# Reshaping a nanobody against a ribosomal L51/S25/CI-B8 domain protein

The surface this nanobody covers has two neighboring parts: a helical face with exposed aromatic and small hydrophobic side chains, and a stretch of β-strand that offers backbone hydrogen bonds among charged residues. It belongs to a ribosomal protein L51/S25/CI-B8 domain protein from Oligohymenophorea, and the sequence shown may be just one domain of it.

Target sequence: MSSWQKLIGTNLRELRFVFCQNSQRSLGLRNYIAKNYWNLKNQNPNFPLIVRECEEADPYIIARYQYGVEKKAFAANNNEAEIENIIKTLVEQSNKVNNQMQK

Starting nanobody: QVQLVETGGGLVQPGGSLRLSCTASGFTFRRYLMNWVRQAPGKGLEWLSGIFSSGSLKYYADSVKGRFTISRDNAKNTLYLQMNSLQPDDTAVYFCARMDVESRSNSVDYWGQGTQVTVSS

Predicted starting complex, target first:
């Protein structure tokens, strides 16, 4: 259990995962979600962990921040560890994103 | 009107097997994450397993992993739970639950009435 996972609901307002249910390009994101979705939901029961399974979708992850800013990260052909690092980066960059909105 | 109806419960000896079914109506079944939840006598709800809309992505709680298999048939609007190696601790009412993971509500919004599973020696 990583310390950044506890910050998901604090740092973000929403995480959205989009992927194809069958393609090899989405395999890493699918596997990450299969292993981690329920644990993350249980740790953050009021936090929107949104999952869209879309035929032919190229996989990506969107984070929404406190002033409505969204950041998109492409997820194609990443393994589970690389997917985790993408999500960690999205969570940990919240101060930078939110400070840009104060201007 | 959304309806979820569980069937397949009953009395079984330890080590035995049962297959639960949940028939869904009143909504586009294939678009929802579906779950099995149970409540043992005098206990709270225990979340057991979930299956995403395509049926290829599944989750299991550690207490049932390896013994239970969730599946769905989107053409028949039916959710299944195959339960093997049943033990007395599996005695509970088993519920089918719908969860909308595509909206910001991201929560369970409908439950079935449940089916009783009793495992006794």
């Amino acid at each position: 259990m990583s310390s950044w996972q506890k910050l998901i609901g604090t740092n973000l307002r929403e995480l959205r995962f989009v992927f194809c249910q069958n393609s090899q390009r989405s395999l890493g994101l699918r596997n990450y979600i299969a292993k981690n979705y329920w644990n993350l939901k249980n740790q953050n029961p009021n936090f929107p962990l949104i999952v869209r399974e879309c035929e032919e979708a190229d996989p990506y992850i969107i984070a929404r921040y406190q002033y409505g800013v969204e950041k998109k990260a492409f997820a194609a052909n990443n393994n589970e560890a690389e997917i985790e690092n993408i999500i960690k980066t999205l969570v940990e960059q919240s101060n930078k994103v939110n400070n840009q909105m104060q201007k | 009107q959304v309806q979820l109806v569980e069937t397949g419960g009953g009395l079984v000896q330890p080590g035995g097997s049962l297959r639960l079914s949940c028939t869904a109506s009143g909504f586009t079944f294939r678009r929802y994450l579906m779950n099995w939840v149970r409540q043992a006598p005098g206990k709270g709800l225990e979340w057991l397993s979930g299956i995403f809309s395509s049926g290829s992505l599944k989750y299991y709680a550690d207490s049932v992993k390896g013994r239970f298999t969730i599946s769905r048939d989107n053409a028949k609007n039916t959710l299944y739970l195959q339960m093997n190696s049943l033990q007395p601790d599996d005695t509970a009412v088993y519920f089918c639950a719908r969860m909308d993971v595509e909206s910001r509500s991201n929560s369970v919004d409908y439950w079935g009435q449940g089916t009783q599973v009793t495992v006794s020696s």

All structures and outcomes here come from computation, and none has been measured in an experiment. Residues are numbered sequentially along each chain, without an antibody numbering scheme.

In the starting model, the binder's CDR2 lays Phe52, Leu57 and Tyr59 against the helical face, helped by framework Trp47, while two serines hydrogen-bond to target Glu53. CDR3 follows the strand around target Val51. Each trial alters the running best, and changes are carried forward only when they improve on it.

## 1. What does a negative charge at binder position 106 do?

With N106E, predicted binding is weaker. In CDR3, Asn106 hydrogen-bonds to target Tyr37, Lys41 and the backbone of Leu49, and rests against Pro48. The glutamate variant cannot be placed reliably on the target. An amide can both donate and accept hydrogen bonds, whereas a carboxylate only accepts, so losing the donor may outweigh any attraction to the lysine.

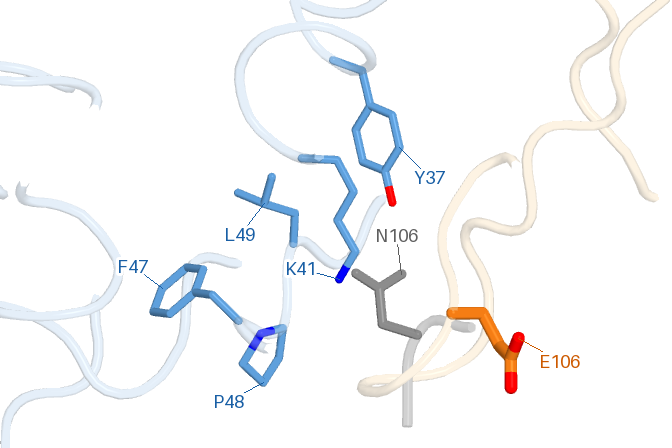
N106E beside target Tyr37, Lys41, Pro48 and Leu49, with the old side chain in gray, the new one in orange and target residues in blue. These views use one predicted model apiece and draw its polar contacts as dashes; only those that persist from model to model count as bonds in the text.

## 2. What happens when binder Ser54 becomes glycine?

S54G is expected to reduce affinity. This CDR2 serine touches target Gln21 and hydrogen-bonds to target Glu53, and without it the model finds no dependable binding arrangement. Glycine removes the hydroxyl and loosens the backbone, either of which could be responsible.

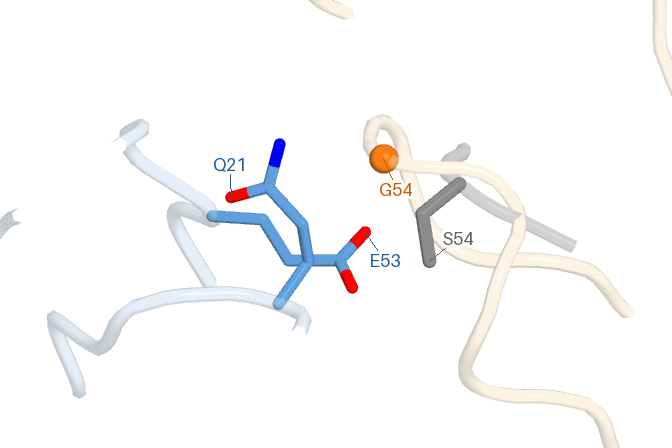
S54G with target Gln21 and Glu53.

## 3. And when binder Ser53 becomes glycine?

The predicted effect of S53G is positive, and the variant becomes the running best. Ser53 bonds to target Glu53 through both side chain and backbone, and glycine keeps the backbone bond. Meanwhile, binder Ser54 gains its own backbone bond to that glutamate, and binder Leu33 meets target Tyr37. Glycine may let the loop settle in a way that more than repays the lost hydroxyl.

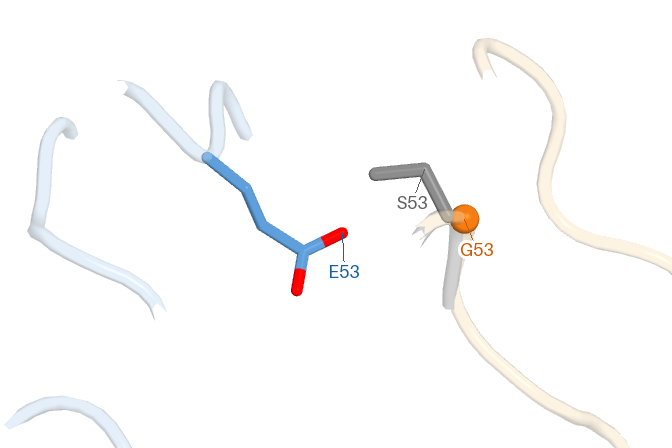
S53G next to target Glu53.

## 4. How do leucine at 58 and tryptophan at 59 fare in CDR2?

The variant carrying K58L and Y59W is expected to be a weaker binder. Position 58 only grazes target Ala34 with either residue, and the new tryptophan lies against target Trp38 as the tyrosine did. The added hydrophobic surface thus finds no new partner, while binder Ser54 loses its backbone bond to target Glu53. The cost cannot be assigned to either change alone.

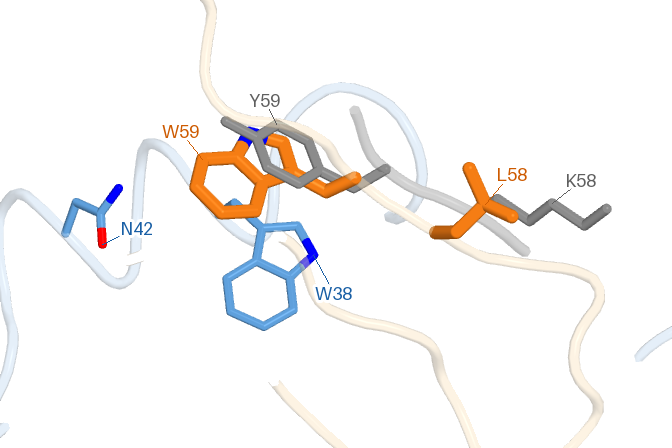
K58L and Y59W with target Trp38 and Asn42.

## 5. How does binder position 57 respond to an aromatic ring?

L57Y is predicted to be very harmful. In CDR2, Leu57 sits in a patch formed by target Phe19, Arg30, Ile33 and Ala34. With tyrosine there, no convincing complex emerges. The rigid ring and its hydroxyl probably need more room than this patch offers.

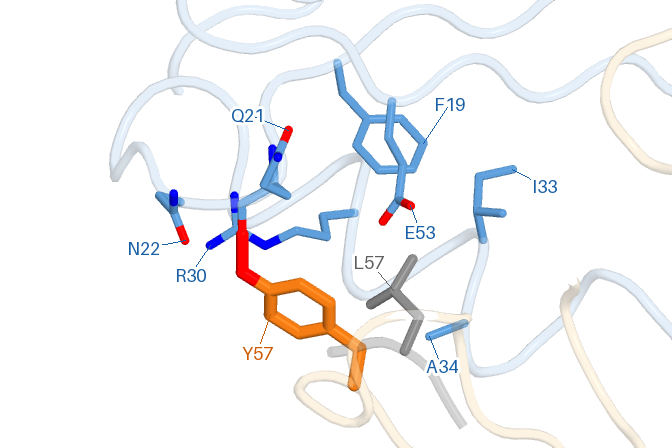
L57Y among target residues including Phe19, Arg30, Ile33 and Ala34.

## 6. Does the hydroxyl of binder Tyr32 matter?

Y32F is predicted to be harmless, but brings no gain and is not kept. Neither tyrosine nor phenylalanine makes lasting contact with the target from this CDR1 position, which fits the unchanged result.

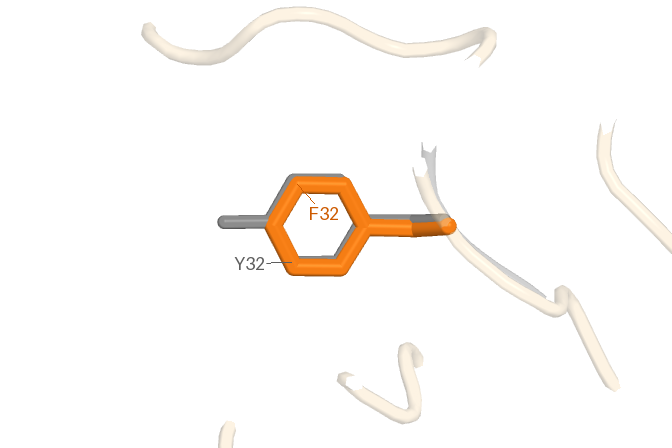
Y32F, with no target residue near enough to be drawn.

## 7. What if binder Gly50 becomes leucine?

Predicted binding is much weaker with G50L. Gly50, at the start of CDR2, has no consistent target contact, yet the leucine variant lacks a reliable docked position. Lost contacts cannot explain this. One possibility is that a side chain here crowds the binder residues gathered around target Trp38.

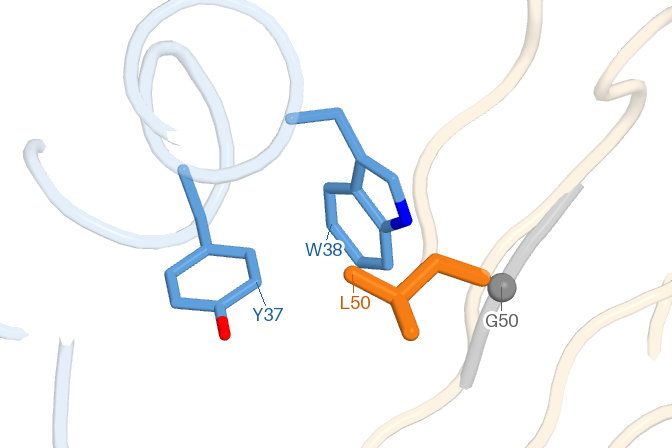
G50L laid onto the earlier design's pose, near target Tyr37 and Trp38.

## 8. Are leucine and isoleucine interchangeable at binder position 33?

L33I has a strongly negative predicted effect. Leu33 of CDR1 leans on target Tyr37, and the isoleucine version yields no trustworthy complex. The two residues are equal in size and similarly hydrophobic, so shape is the likely issue: isoleucine branches next to the backbone, placing its bulk differently.

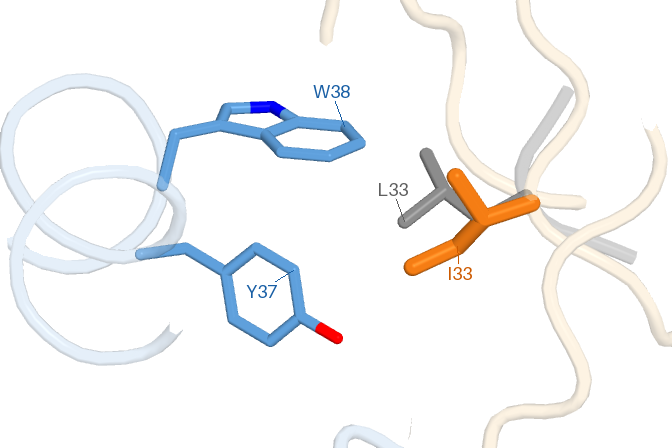
L33I beside target Tyr37 and Trp38.

## 9. What comes of trading binder Phe52 for leucine?

F52L is expected to reduce affinity sharply. This CDR2 ring touches target Ile33 and Tyr37 on the helix and Val51 on the strand, bridging the two parts of the site. The leucine variant cannot be positioned with confidence, perhaps because a smaller, nonplanar side chain fails to span that gap.

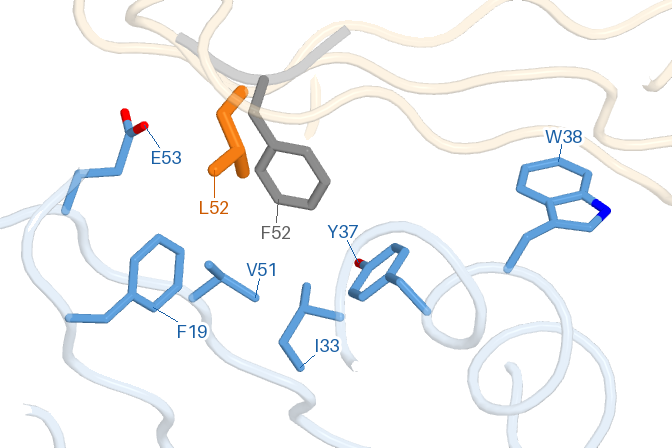
F52L with target residues including Ile33, Tyr37, Trp38 and Val51.

## 10. What do asparagine at binder position 59 and proline at 101 do together?

Y59N with V101P is expected to enhance affinity, and both changes are carried forward. In CDR2, Asn59 keeps the tyrosine's contact with target Trp38 and adds a hydrogen bond to the backbone of target Ala34. In CDR3, Pro101 gives up valine's packing against target Val51 but retains the backbone-to-backbone bond, which proline can accept through its carbonyl. Binder Asn106 also replaces binder Met99 in packing against target Lys41.

The gain could come from the new bond, a stiffer CDR3 or both, since neither change is tested alone.

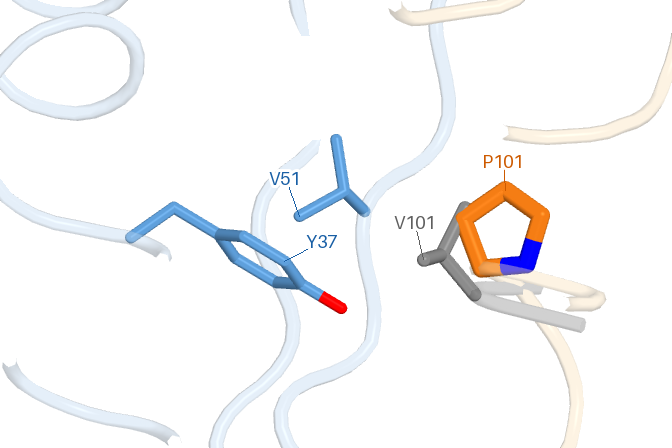
V101P near target Tyr37 and Val51.

## 11. How does CDR2 take arginine at 57 and tryptophan at 58?

Together, L57R and K58W make predicted binding much weaker. In the running best, Leu57 contacts target Phe19 and Arg30, while Lys58 merely brushes target Ala34 and Trp38. The variant has no dependable placement. A long, positive side chain beside target Arg30 is a plausible problem, though the bulky tryptophan may contribute too.

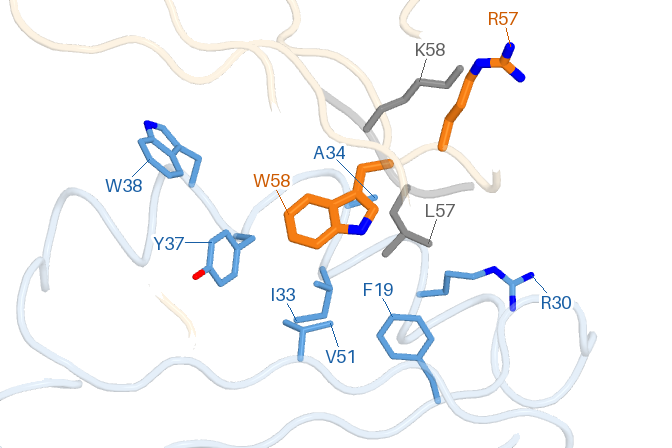
L57R and K58W with target residues including Phe19, Arg30, Ala34 and Trp38.

## 12. What about lysine at binder position 50 with leucine at 101?

The pair G50K and P101L is predicted to be very harmful. Gly50 now lies at the very edge of contact with target Trp38, and Pro101 holds the backbone bond to target Val51. No credible complex is found after the swap. Crowding at position 50 would agree with G50L, but the effect of losing proline cannot be separated out.

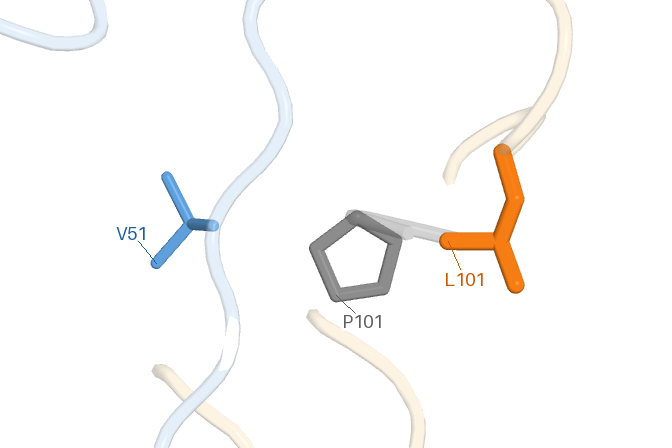
P101L laid onto the earlier design's pose, beside target Val51.

## 13. How does tyrosine fare at binder position 53?

The G53Y variant is expected to be a far weaker binder. Gly53 engages target Glu53 through its backbone alone, and with tyrosine the model no longer settles on a binding arrangement. A large ring may obstruct the loop's approach or disfavor the conformation that glycine allows.

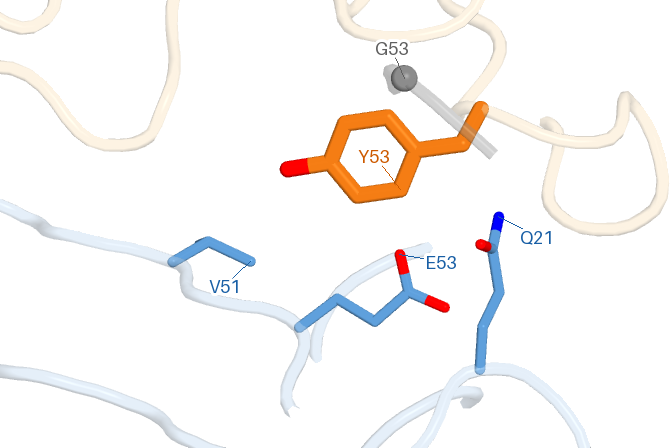
G53Y with target Gln21, Val51 and Glu53.

## 14. And lysine at the same position?

G53K has a negative predicted effect, though a smaller one than G53Y. Lysine keeps the backbone bond to target Glu53 and packs against that residue, as binder Phe52 now does too. Binder Asn59 also gains a bond to the backbone of target Lys35.

However, binder Ser54 loses its backbone bond to target Glu53, and binder Arg104 leaves target Pro48 and sits near the like-charged target Arg16. The seating of the loops seems to matter more than offering the glutamate an opposite charge.

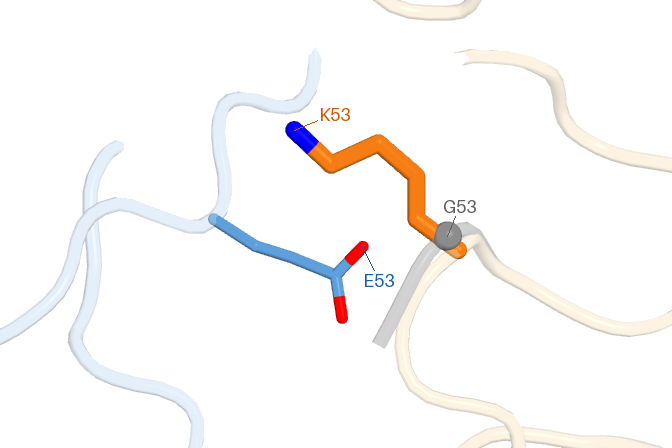
G53K next to target Glu53.

## 15. What does valine do at binder position 50?

G50V is expected to reduce affinity greatly. Glycine has only a glancing contact with target Trp38, and the valine variant cannot be docked convincingly. Valine is smaller than the leucine and lysine tried here, so the available space appears to be very tight.

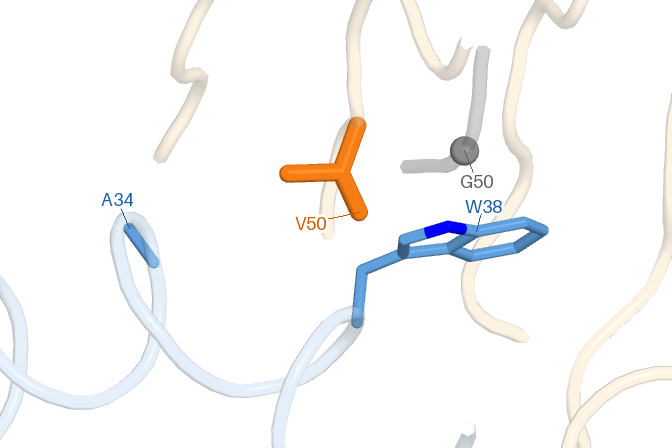
G50V with target Ala34 and Trp38.

## 16. What does valine do at binder position 57?

Predicted binding is stronger with L57V, which joins the running best. Just before this change, Leu57 touches only target Phe19 and Arg30. Valine keeps both and recovers target Ile33 and Ala34, which leucine reached in an earlier design. Binder Asn35 also gains a hydrogen bond to target Trp38. A shorter side chain may let the binder sit closer to the helix, consistent with the setbacks in the variants carrying tyrosine or arginine here.

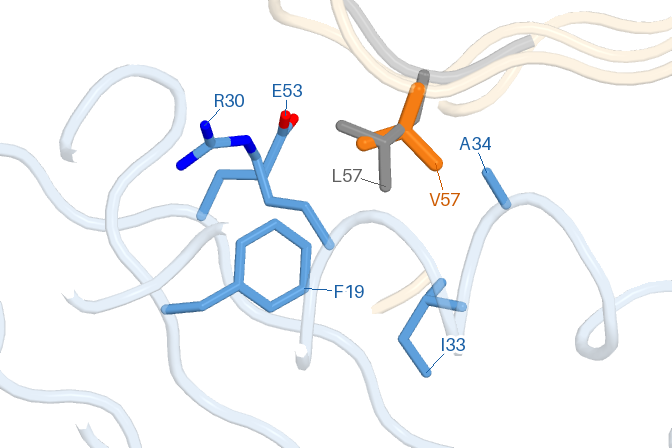
L57V among target Phe19, Arg30, Ile33, Ala34 and Glu53.

## 17. What follows from glycine at binder position 54 and alanine at 101?

The predicted effect of S54G with P101A is strongly negative. Both positions keep their backbone bonds, to target Glu53 and Val51 respectively. What disappears is the serine's side-chain bond to target Glu53, its contact with target Gln21, and a salt bridge between binder Glu102 and target Arg52. S54G was already unfavorable in the starting design, so it probably contributes, while the share due to alanine is unknown.

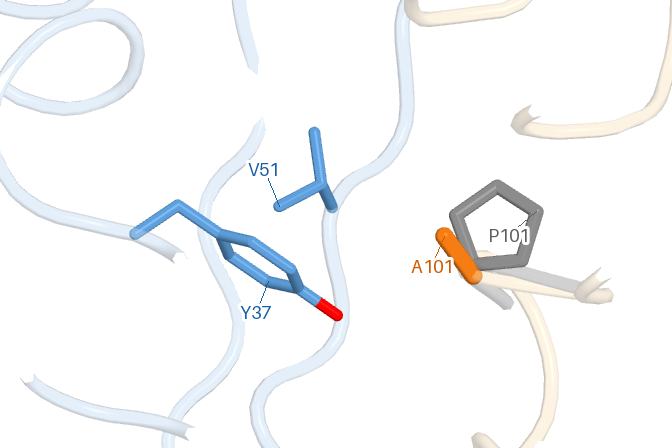
P101A near target Tyr37 and Val51.

## 18. Does the charge on binder Glu102 matter?

E102Q leaves predicted binding about the same, so the running best retains glutamate. In CDR3, Glu102 lies against target Arg52 and forms a salt bridge with it, whereas glutamine keeps only the packing. The charge pair apparently adds little, as is common where water competes for both partners.

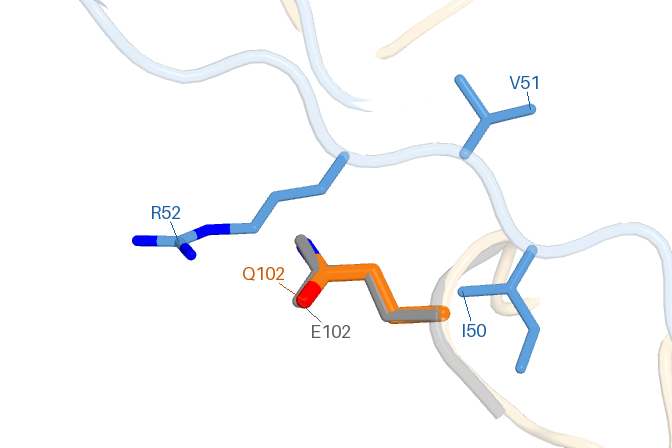
E102Q with target Ile50, Val51 and Arg52.

## The resulting design

The overall best design comes from trial 16 and carries S53G, L57V, Y59N and V101P. It is expected to be a much stronger binder than the starting nanobody, and its interface is modelled with confidence.

Final sequence: QVQLVETGGGLVQPGGSLRLSCTASGFTFRRYLMNWVRQAPGKGLEWLSGIFGSGSVKNYADSVKGRFTISRDNAKNTLYLQMNSLQPDDTAVYFCARMDPESRSNSVDYWGQGTQVTVSS

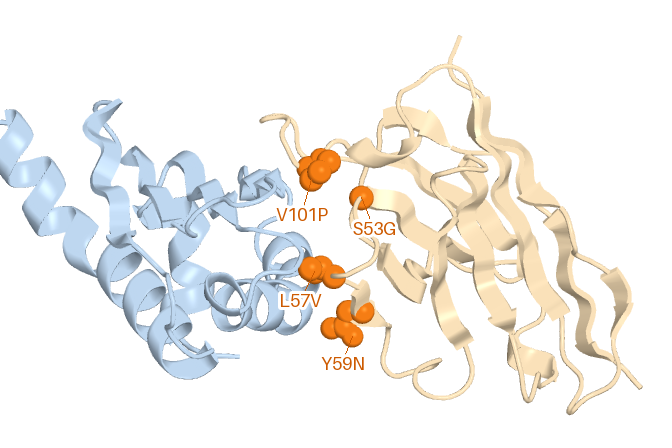
The whole final complex, with the target in pale blue, the binder in pale orange and the side chains that differ from the start as orange spheres.

## What this target wants from a binder

On the helical face, the predictions favor closely fitted side chains. These are an aromatic Phe52 to bridge helix and strand, Leu33 against target Tyr37, and a compact, hydrophobic Val57 beside target Phe19 and Ala34. Binder Trp47, Asn35 and Asn59 surround target Trp38, with Asn59 also bonding to the helix backbone.

Along the strand, they favor hydrogen bonding. Binder Gly53 and Ser54 hold target Glu53, Pro101 pairs with the backbone of target Val51, and Asn106 links target Lys41 and Leu49. The support for Asn59 and Pro101 comes from their joint introduction. Binder position 32 tolerates phenylalanine, and position 102 tolerates glutamine.

The predictions argue against replacing the binder's glycines at 50 and 53, enlarging position 57, removing the hydroxyl at 54, or treating similar hydrophobic residues as equivalent at 33 and 52. Adding a charge at 53 or 106 to complement a nearby target residue is also disfavored. On this surface, modelled binding appears to depend more on shape and well-placed hydrogen bonds than on added bulk or charge.